# A minibinder for the helical surface of IscR

The binder covered a largely helical, partly hydrophobic surface of IscR, a helix-turn-helix iron-sulfur cluster-binding transcriptional regulator from Thermodesulfobacteriota. Its second and third helices lay across the target's C-terminal helices and reached the N-terminus.

Target sequence: MRLSTKAQYAVRAMVRLSLENADTPVSSKAIADLEGISVTFLEQILAKLRRGKIVRSVRGPGGGFVLARPAEEIRVDEIIESVEEALMPVACMDETGECQCEELCFTHMVWAGLGHRIKKFLASITLDELSREASVIRQGTRQQREI

Starting binder, 94 residues: GDSDDDYSREIREAAEELLAIVDRIIADNSGDSAEARTIRQILDSLRDVIRFLMASQSSDAARRRHHLEFLRGAKRDLKRFKRVLEARRRRRRS

In silico complex, binder last:
């Protein structure tokens, strides 16, 4: 598992969608323009987020995407897992629970603990919190420039 | 004001310290073995999360404390991992 470019763009797109008003559809082109992401790549991301029930599409003129749930209920780990494989690192066991390599047994104990800590941390952050922090950062930057 | 600067400094210092530990373990495991590659993959993932955390700076003190707790917990995990790996290598030393 990695926070790949796709996962980072997914989080950015979701923050943008949240900031642009979740009750008003936002076109994929509008999000792409605001975030500097290619429209084609963003549409692949939005399709995955739709399949993960993170966003909904709205058809017709004035259509686009909206949040499928309130921003307070959308966790960052859900966003990442919708566009990537599971947050847990490479498993050292197969689907039957058998260890695939004895040399990896030392790393399994630490990685399981570290992987759990990473997932728990990302799950503790909501889209609402990210959107609020994005607004605060923008205010701070503006304040610095006025000096 | 000043208390906000203290937390921001503390988070930055904790993140930099953790990244230094990550970089050292990666450097010590640069070989082609399956173990070395797995270690580097795990640590690349942690590095990505640290960068995400640093890009998600917060003005809320409770959130900053949460970020700091994550960094410190991950540091403890990595120190334990390093000790386990070194002990295993000492037992396997030829």
């Amino acid at each position: 598992m990695r926070l790949s470019t796709k996962a980072q763009y997914a989080v950015r797109a979701m923050v943008r969608l949240s900031l642009e008003n979740a009750d008003t559809p936002v076109s994929s082109k509008a999000i792409a323009d605001l975030e500097g992401i290619s429209v084609t790549f963003l549409e692949q991301i939005l399709a995955k987020l739709r399949r993960g029930k993170i966003v909904r599409s709205v058809r017709g003129p004035g259509g686009g995407f909206v949040l499928a749930r309130p921003a307070e209920e959308i966790r960052v780990d859900e966003i990442i897992e919708s566009v990537e494989e599971a947050l847990m690192p490479v498993a050292c066991m197969d689907e039957t629970g058998e260890c695939q390599c004895e040399e990896l047994c030392f790393t399994h104990m630490v990685w399981a603990g570290l992987g759990h800590r990473i997932k728990k941390f990302l799950a503790s952050i909501t889209l609402d919190e990210l959107s609020r922090e994005a607004s605060v950062i923008r205010q701070g930057t503006r304040q610095q420039r006025e000096i | 004001g000043d208390s906000d600067d203290d937390y921001s400094r503390e988070i930055r210092e904790a993140a930099e310290e953790l990244l230094a530990i990550v970089d050292r373990i990666i450097a010590d495991n640069s070989g082609d073995s399956a173990e070395a590659r797995t270690i580097r993959q795990i640590l690349d993932s942690l590095r990505d999360v640290i960068r995400f955390l640093m890009a998600s700076q917060s003005s809320d003190a409770a959130r900053r404390r949460h970020h700091l707790e994550f960094l410190r917990g991950a540091k403890r995990d990595l120190k334990r991992f390093k000790r386990v790996l070194e002990a295993r290598r000492r037992r396997r030393r030829s």

Nothing was measured: the structures were predicted, and each effect on binding was judged computationally from the modelled interface. Every mutant was made from and compared with the working design, the best so far. Mutations always refer to binder residues.

## The surface around target F121

The first mutant was I39V/H66I. I39, in helix 2, had rested on target T107, while H66, in helix 3, lay against target F121 and hydrogen-bonded to S124. Predicted affinity was essentially unchanged, and the starting design stayed. V39 had no steady contact and I66 kept only F121, suggesting that the S124 bond was dispensable.

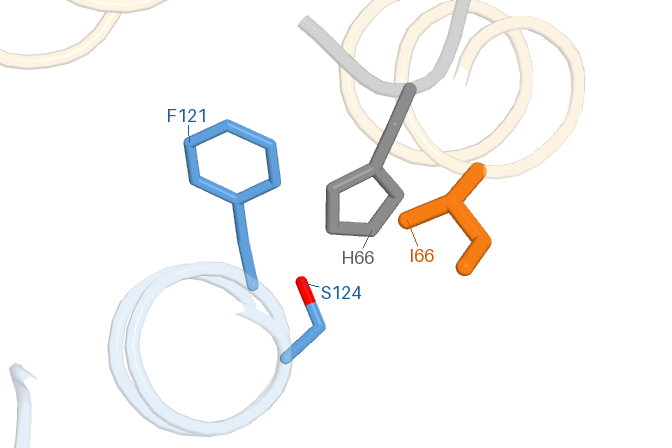
H66I beside target F121 and S124, with the old side chain gray, the new one orange and target residues blue. Each close-up shows one of several predicted models, with close polar atoms joined by dashes; the text goes by what most predictions agree on, which may be fewer bonds.

H66I/H67N/R88E changed both helix 3 histidines that touched target F121, plus an arginine lying on target E103 and F106. The modelled interface improved, and this became the working design. I66 packed on F121, N67 only grazed it and E88 had no steady partner. Since H66I had brought no gain alongside I39V, the other mutations may have mattered, but the contacts did not explain the improvement.

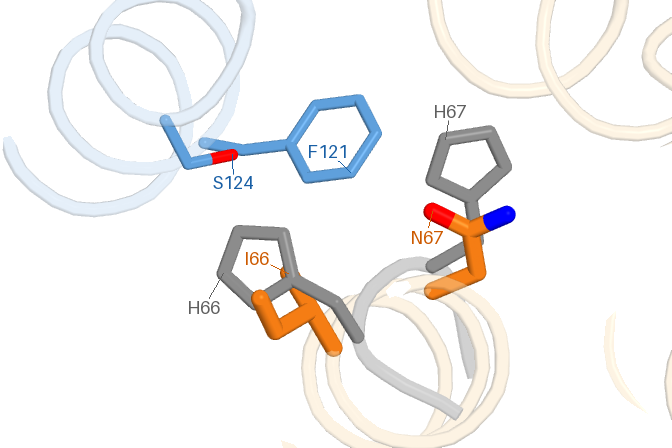
H66I and H67N with target F121 and S124.

In I39V/F70W, the isoleucine now sat on target W111, and the helix 3 phenylalanine on target R117, I118 and F121. Predicted binding was weaker, so the pair was dropped. Both replacements kept those partners, and W70 added a hydrogen bond to the R117 backbone. However, binder I66 lost F121, perhaps crowded out by the larger ring.

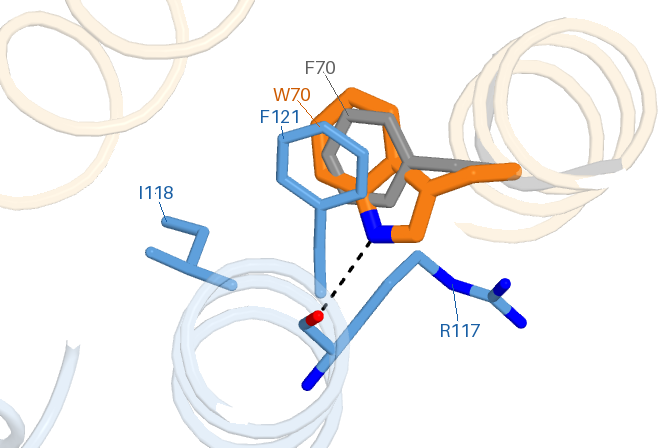
F70W with target R117, I118 and F121.

R63K/I66W/E88F altered helix 3. R63 had hydrogen-bonded to target S124 and formed a salt bridge with E129, I66 had touched F121, and E88 had been free. Predicted affinity was far lower, and the mutant was discarded. The binder shifted, with K63 keeping only the S124 backbone bond, W66 skimming the surface and F88 reaching target E103 and F106. Bulky rings may have unseated the helix.

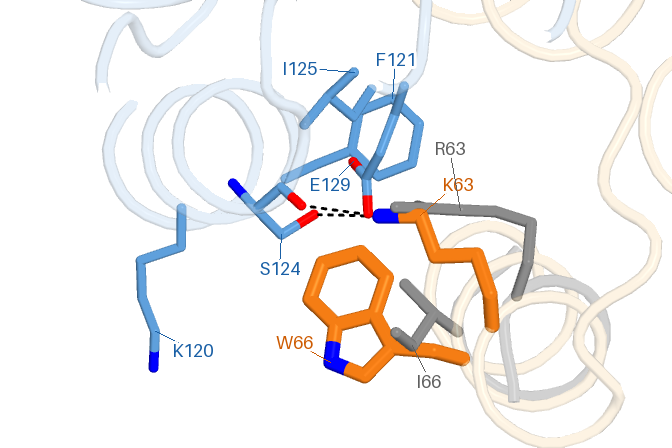
R63K and I66W near target K120, F121, S124 and E129.

R63Y/G73R/A74V replaced the same arginine and two small helix 3 residues that brushed target R117, with A74 also near L114. The modelled interface deteriorated sharply, ruling it out. No reliable binding arrangement emerged. Larger side chains may not have fitted there, and R73 would have brought positive charge close to R117.

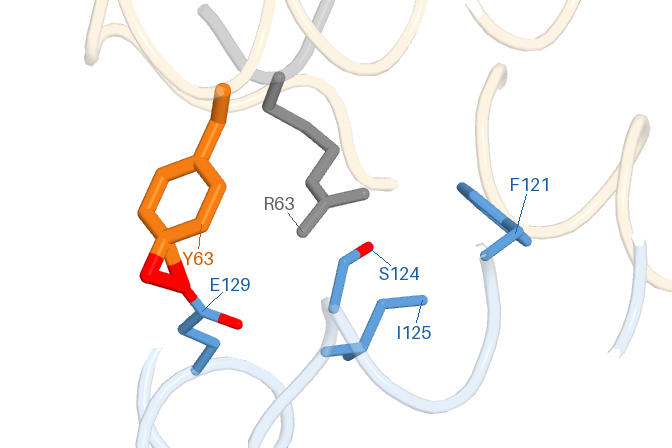
R63Y with target F121, S124, I125 and E129.

L53N/R63D/L85P changed a helix 2 leucine on target F121, the arginine bound to S124 and E129, and a helix 3 leucine without steady target contact. It was predicted to weaken binding greatly and was set aside. N53 still met F121, but with a polar group, and D63 faced the like charge of E129. Proline could also have distorted helix 3, so no single cause stood out.

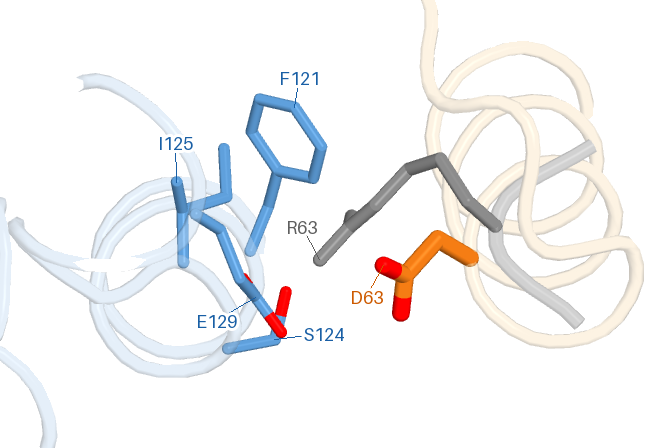
R63D with target F121, S124, I125 and E129.

## The target's N-terminus and central helix

D44S/F70L replaced a helix 2 aspartate salt-bridged to target R2 and the ring spanning R117, I118 and F121. Predicted binding was much weaker, and neither was kept. S44 had no steady partner, L70 reached only F121, and the binder moved, pulling I42 and L46 off target L114. Losing either anchor could have loosened the fit.

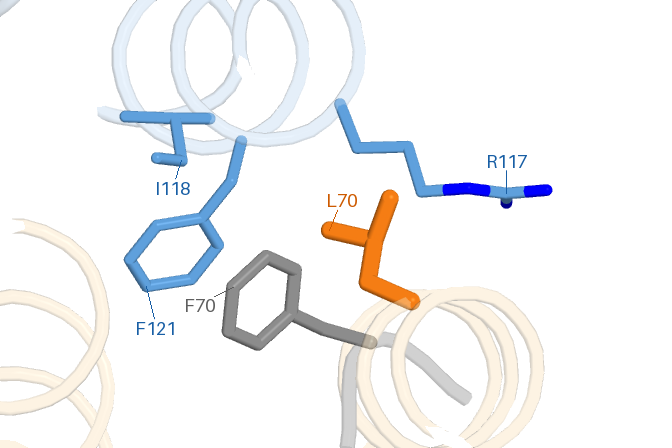
F70L with target R117, I118 and F121.

In E35R/L78F/E88D, E35 of helix 2 had touched target T107, L78 of helix 3 had grazed L114, and E88 had been unpartnered. Predicted affinity fell steeply, leaving the working design in place. R35 met target F106, F78 packed on L114 and D88 brushed F106, but contacts with target M1 and L3 disappeared. The larger residue at 78 may have disturbed the binder's helix packing.

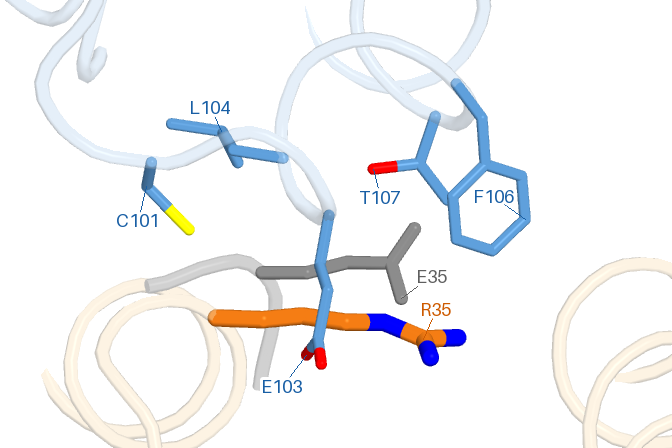
E35R near target E103, L104, F106 and T107.

Q41R/L43F changed helix 2, where Q41 had skimmed target L87 and L43 had rested on W111. The modelled interface was about as good as before, so the mutations were not adopted. R41 lightly touched target M1 and P89, while F43 packed on L114, apparently trading one hydrophobic contact for another.

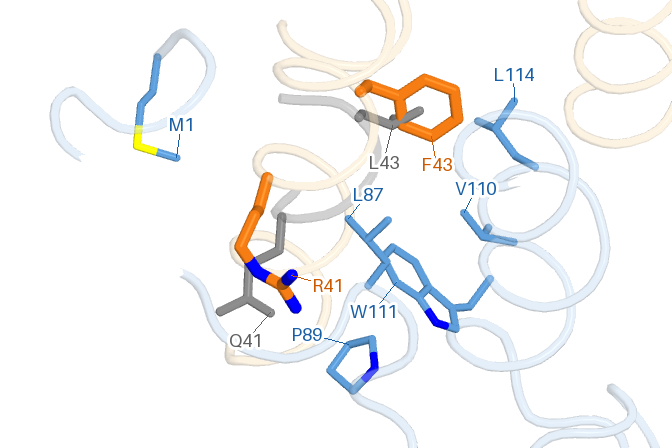
Q41R and L43F near target M1, L87, P89, W111 and L114.

I39M/F70Y/E88D revisited the isoleucine on target W111, the ring over R117, I118 and F121, and the free glutamate. It was predicted to weaken binding and went no further. M39 kept W111, but Y70 lost I118 and D88 approached the like charge of target E103. The added hydroxyl may have suited this hydrophobic site poorly.

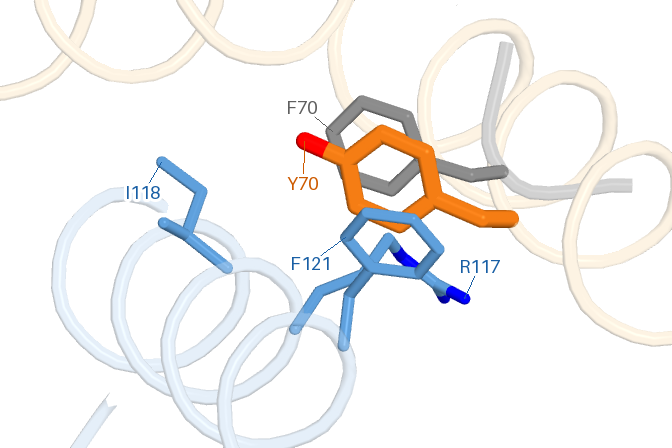
F70Y with target R117, I118 and F121.

For D48W/V49L/F70V, the original helix 2 residues had touched target L3 and F121 respectively, and F70 its usual patch. Predicted affinity was far lower, and all three were discarded. The binder shifted, W48 hydrogen-bonded to target Q8, L49 reached I118 and L122, and V70 held only F121. The new contacts probably could not offset the missing ring and the packing lost at binder L46, I66 and F81.

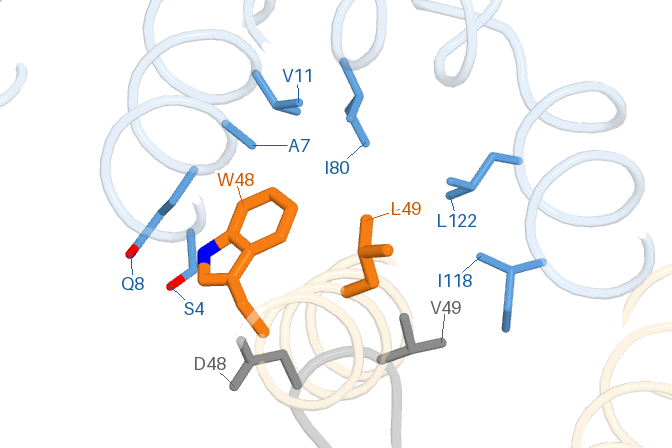
D48W and V49L near target Q8, I118 and L122.

## Polar edges and the target's hydrophobic strip

R63Q/F81Y changed the arginine bound to target S124 and E129 and a helix 3 ring on V110 and W111. Predicted binding held level, and the working design stood. Q63 retained a hydrogen bond to S124, while Y81 lay on target T107 and W111. The E129 salt bridge therefore seemed nonessential, at least in this pairing.

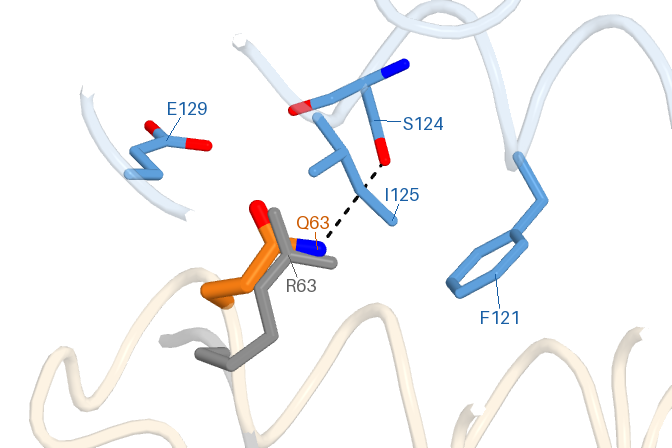
R63Q with target F121, S124, I125 and E129.

I42L/D48I altered helix 2, where I42 had packed on target W111 and L114, and D48 on L3. Predicted affinity was higher, making this the working design. Both positions kept their partners, and binder S45 now packed on L3 and hydrogen-bonded to its backbone instead of M1's. Isoleucine plausibly suited the greasy L3 better than aspartate, though neither mutation was tested alone.

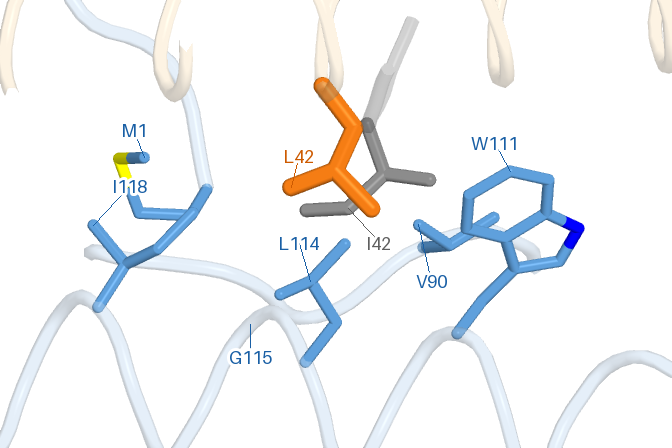
I42L near target M1, W111, L114 and I118.

In I66K/N67R/L78A, all in helix 3, I66 had packed on target F121, N67 had grazed it, and L78 had brushed L114. The modelled interface deteriorated, so none was carried forward. R67 gained F121 packing and a salt bridge to target E133, but K66 made only glancing contact and A78 no steady one. The lost hydrophobic bulk likely outweighed the new charge pair.

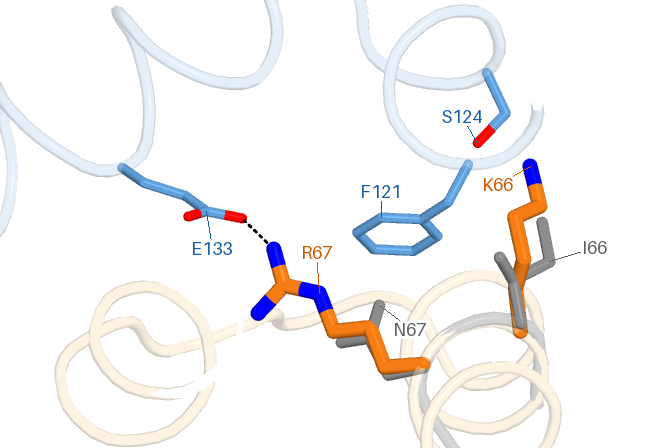
I66K and N67R with target F121, S124 and E133.

L53R/F70M replaced two residues that converged on target F121, with F70 also covering R117 and I118. Predicted binding was far weaker, and the pair was rejected. The model could not place the binder with confidence. A charge beside F121, together with loss of the ring, probably undermined the hydrophobic centre.

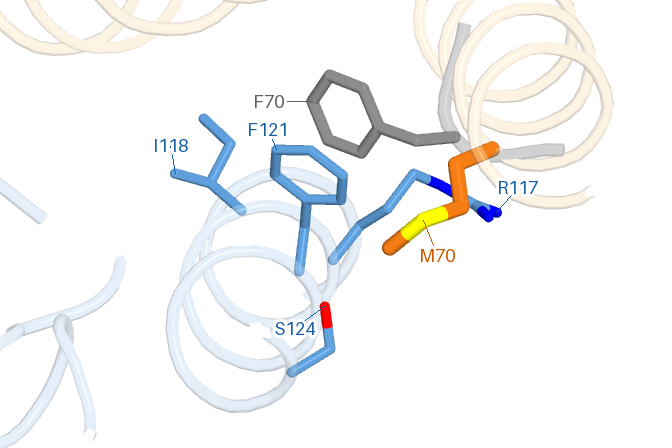
F70M, laid onto the working design's pose, with target R117, I118, F121 and S124.

## The rim near target W111 and R117

S30A/T38E changed a loop serine and a helix 2 threonine, neither in steady contact with the target. Predicted affinity hardly moved, and the mutant was not kept. A30 remained free, while E38 touched target W111, a peripheral contact that seemingly added little.

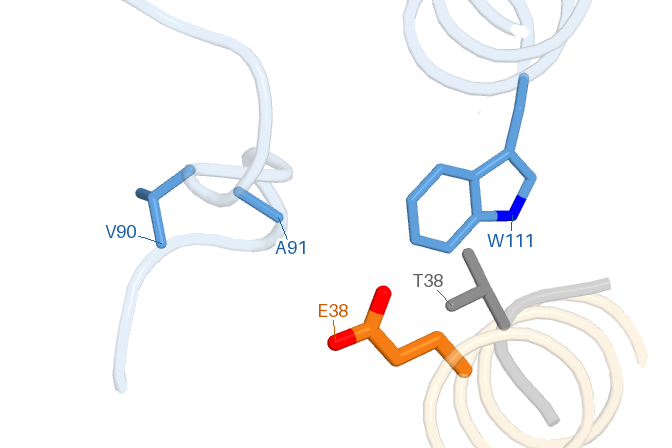
T38E near target V90, A91 and W111.

In E35D/T38S/D77H, E35 had lain on target L104, T38 had been free, and D77 of helix 3 had touched L114 and salt-bridged to R117. The modelled interface neither improved nor deteriorated appreciably, so the working design remained. D35 and S38 had no steady partners. H77 packed from target V110 to R117 and hydrogen-bonded to the V110 and L114 backbones, possibly compensating for the salt bridge.

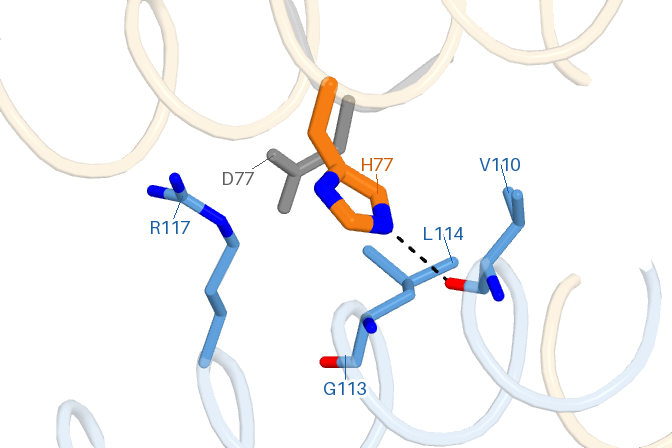
D77H with target V110, G113, L114 and R117.

E35Q/I39V/R92A changed residues on target L104 and W111, plus a helix 3 arginine skimming E103 and L104. Predicted binding was similar, and the mutations were left out. Q35 brushed target T107, V39 kept W111, A92 lost contact, and binder E88 gained a hydrogen bond to T107. This rim appeared tolerant of modest changes.

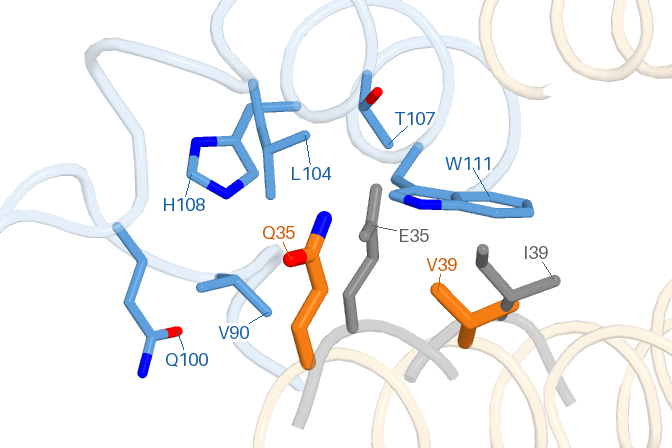
E35Q and I39V near target L104, T107 and W111.

## What the predictions favored

The best design carried I42L/D48I/H66I/H67N/R88E. Its interface was confidently modelled, and its predicted affinity exceeded that of the starting binder.

Final sequence: GDSDDDYSREIREAAEELLAIVDRIIADNSGDSAEARTIRQLLDSLRIVIRFLMASQSSDAARRRINLEFLRGAKRDLKRFKRVLEAERRRRRS

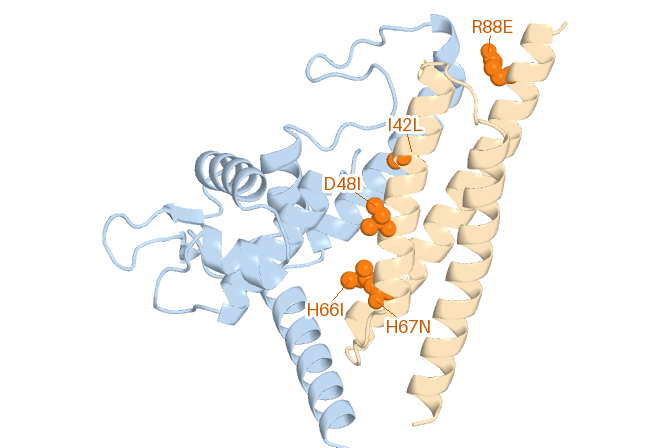
The final complex, with the target pale blue, the binder pale orange and side chains that differ from the start as orange spheres.

The predictions favored hydrophobic coverage from target W111 and L114 through I118 to F121. Binder L42 and L46 supplied aliphatic packing along this strip, F81 covered its W111 end, and V49, L53, I66 and F70 surrounded F121. Phenylalanine looked best at 70: every mutant replacing it had weaker predicted binding, much weaker without an aromatic ring, although other mutations always accompanied the change. At target L3, the favored design paired hydrophobic I48 with a hydrogen bond from S45.

Polar positions seemed more flexible. Arginine or glutamine at 63 could engage target S124, and aspartate or histidine at 77 could meet R117, so neither salt bridge looked indispensable. With the caveat that mutations came in groups, the predictions argued against polar or charged residues at 53, lysine or tryptophan at 66, extra bulk at 73 and 74, proline within helix 3, and acidic side chains close to target E103 or E129.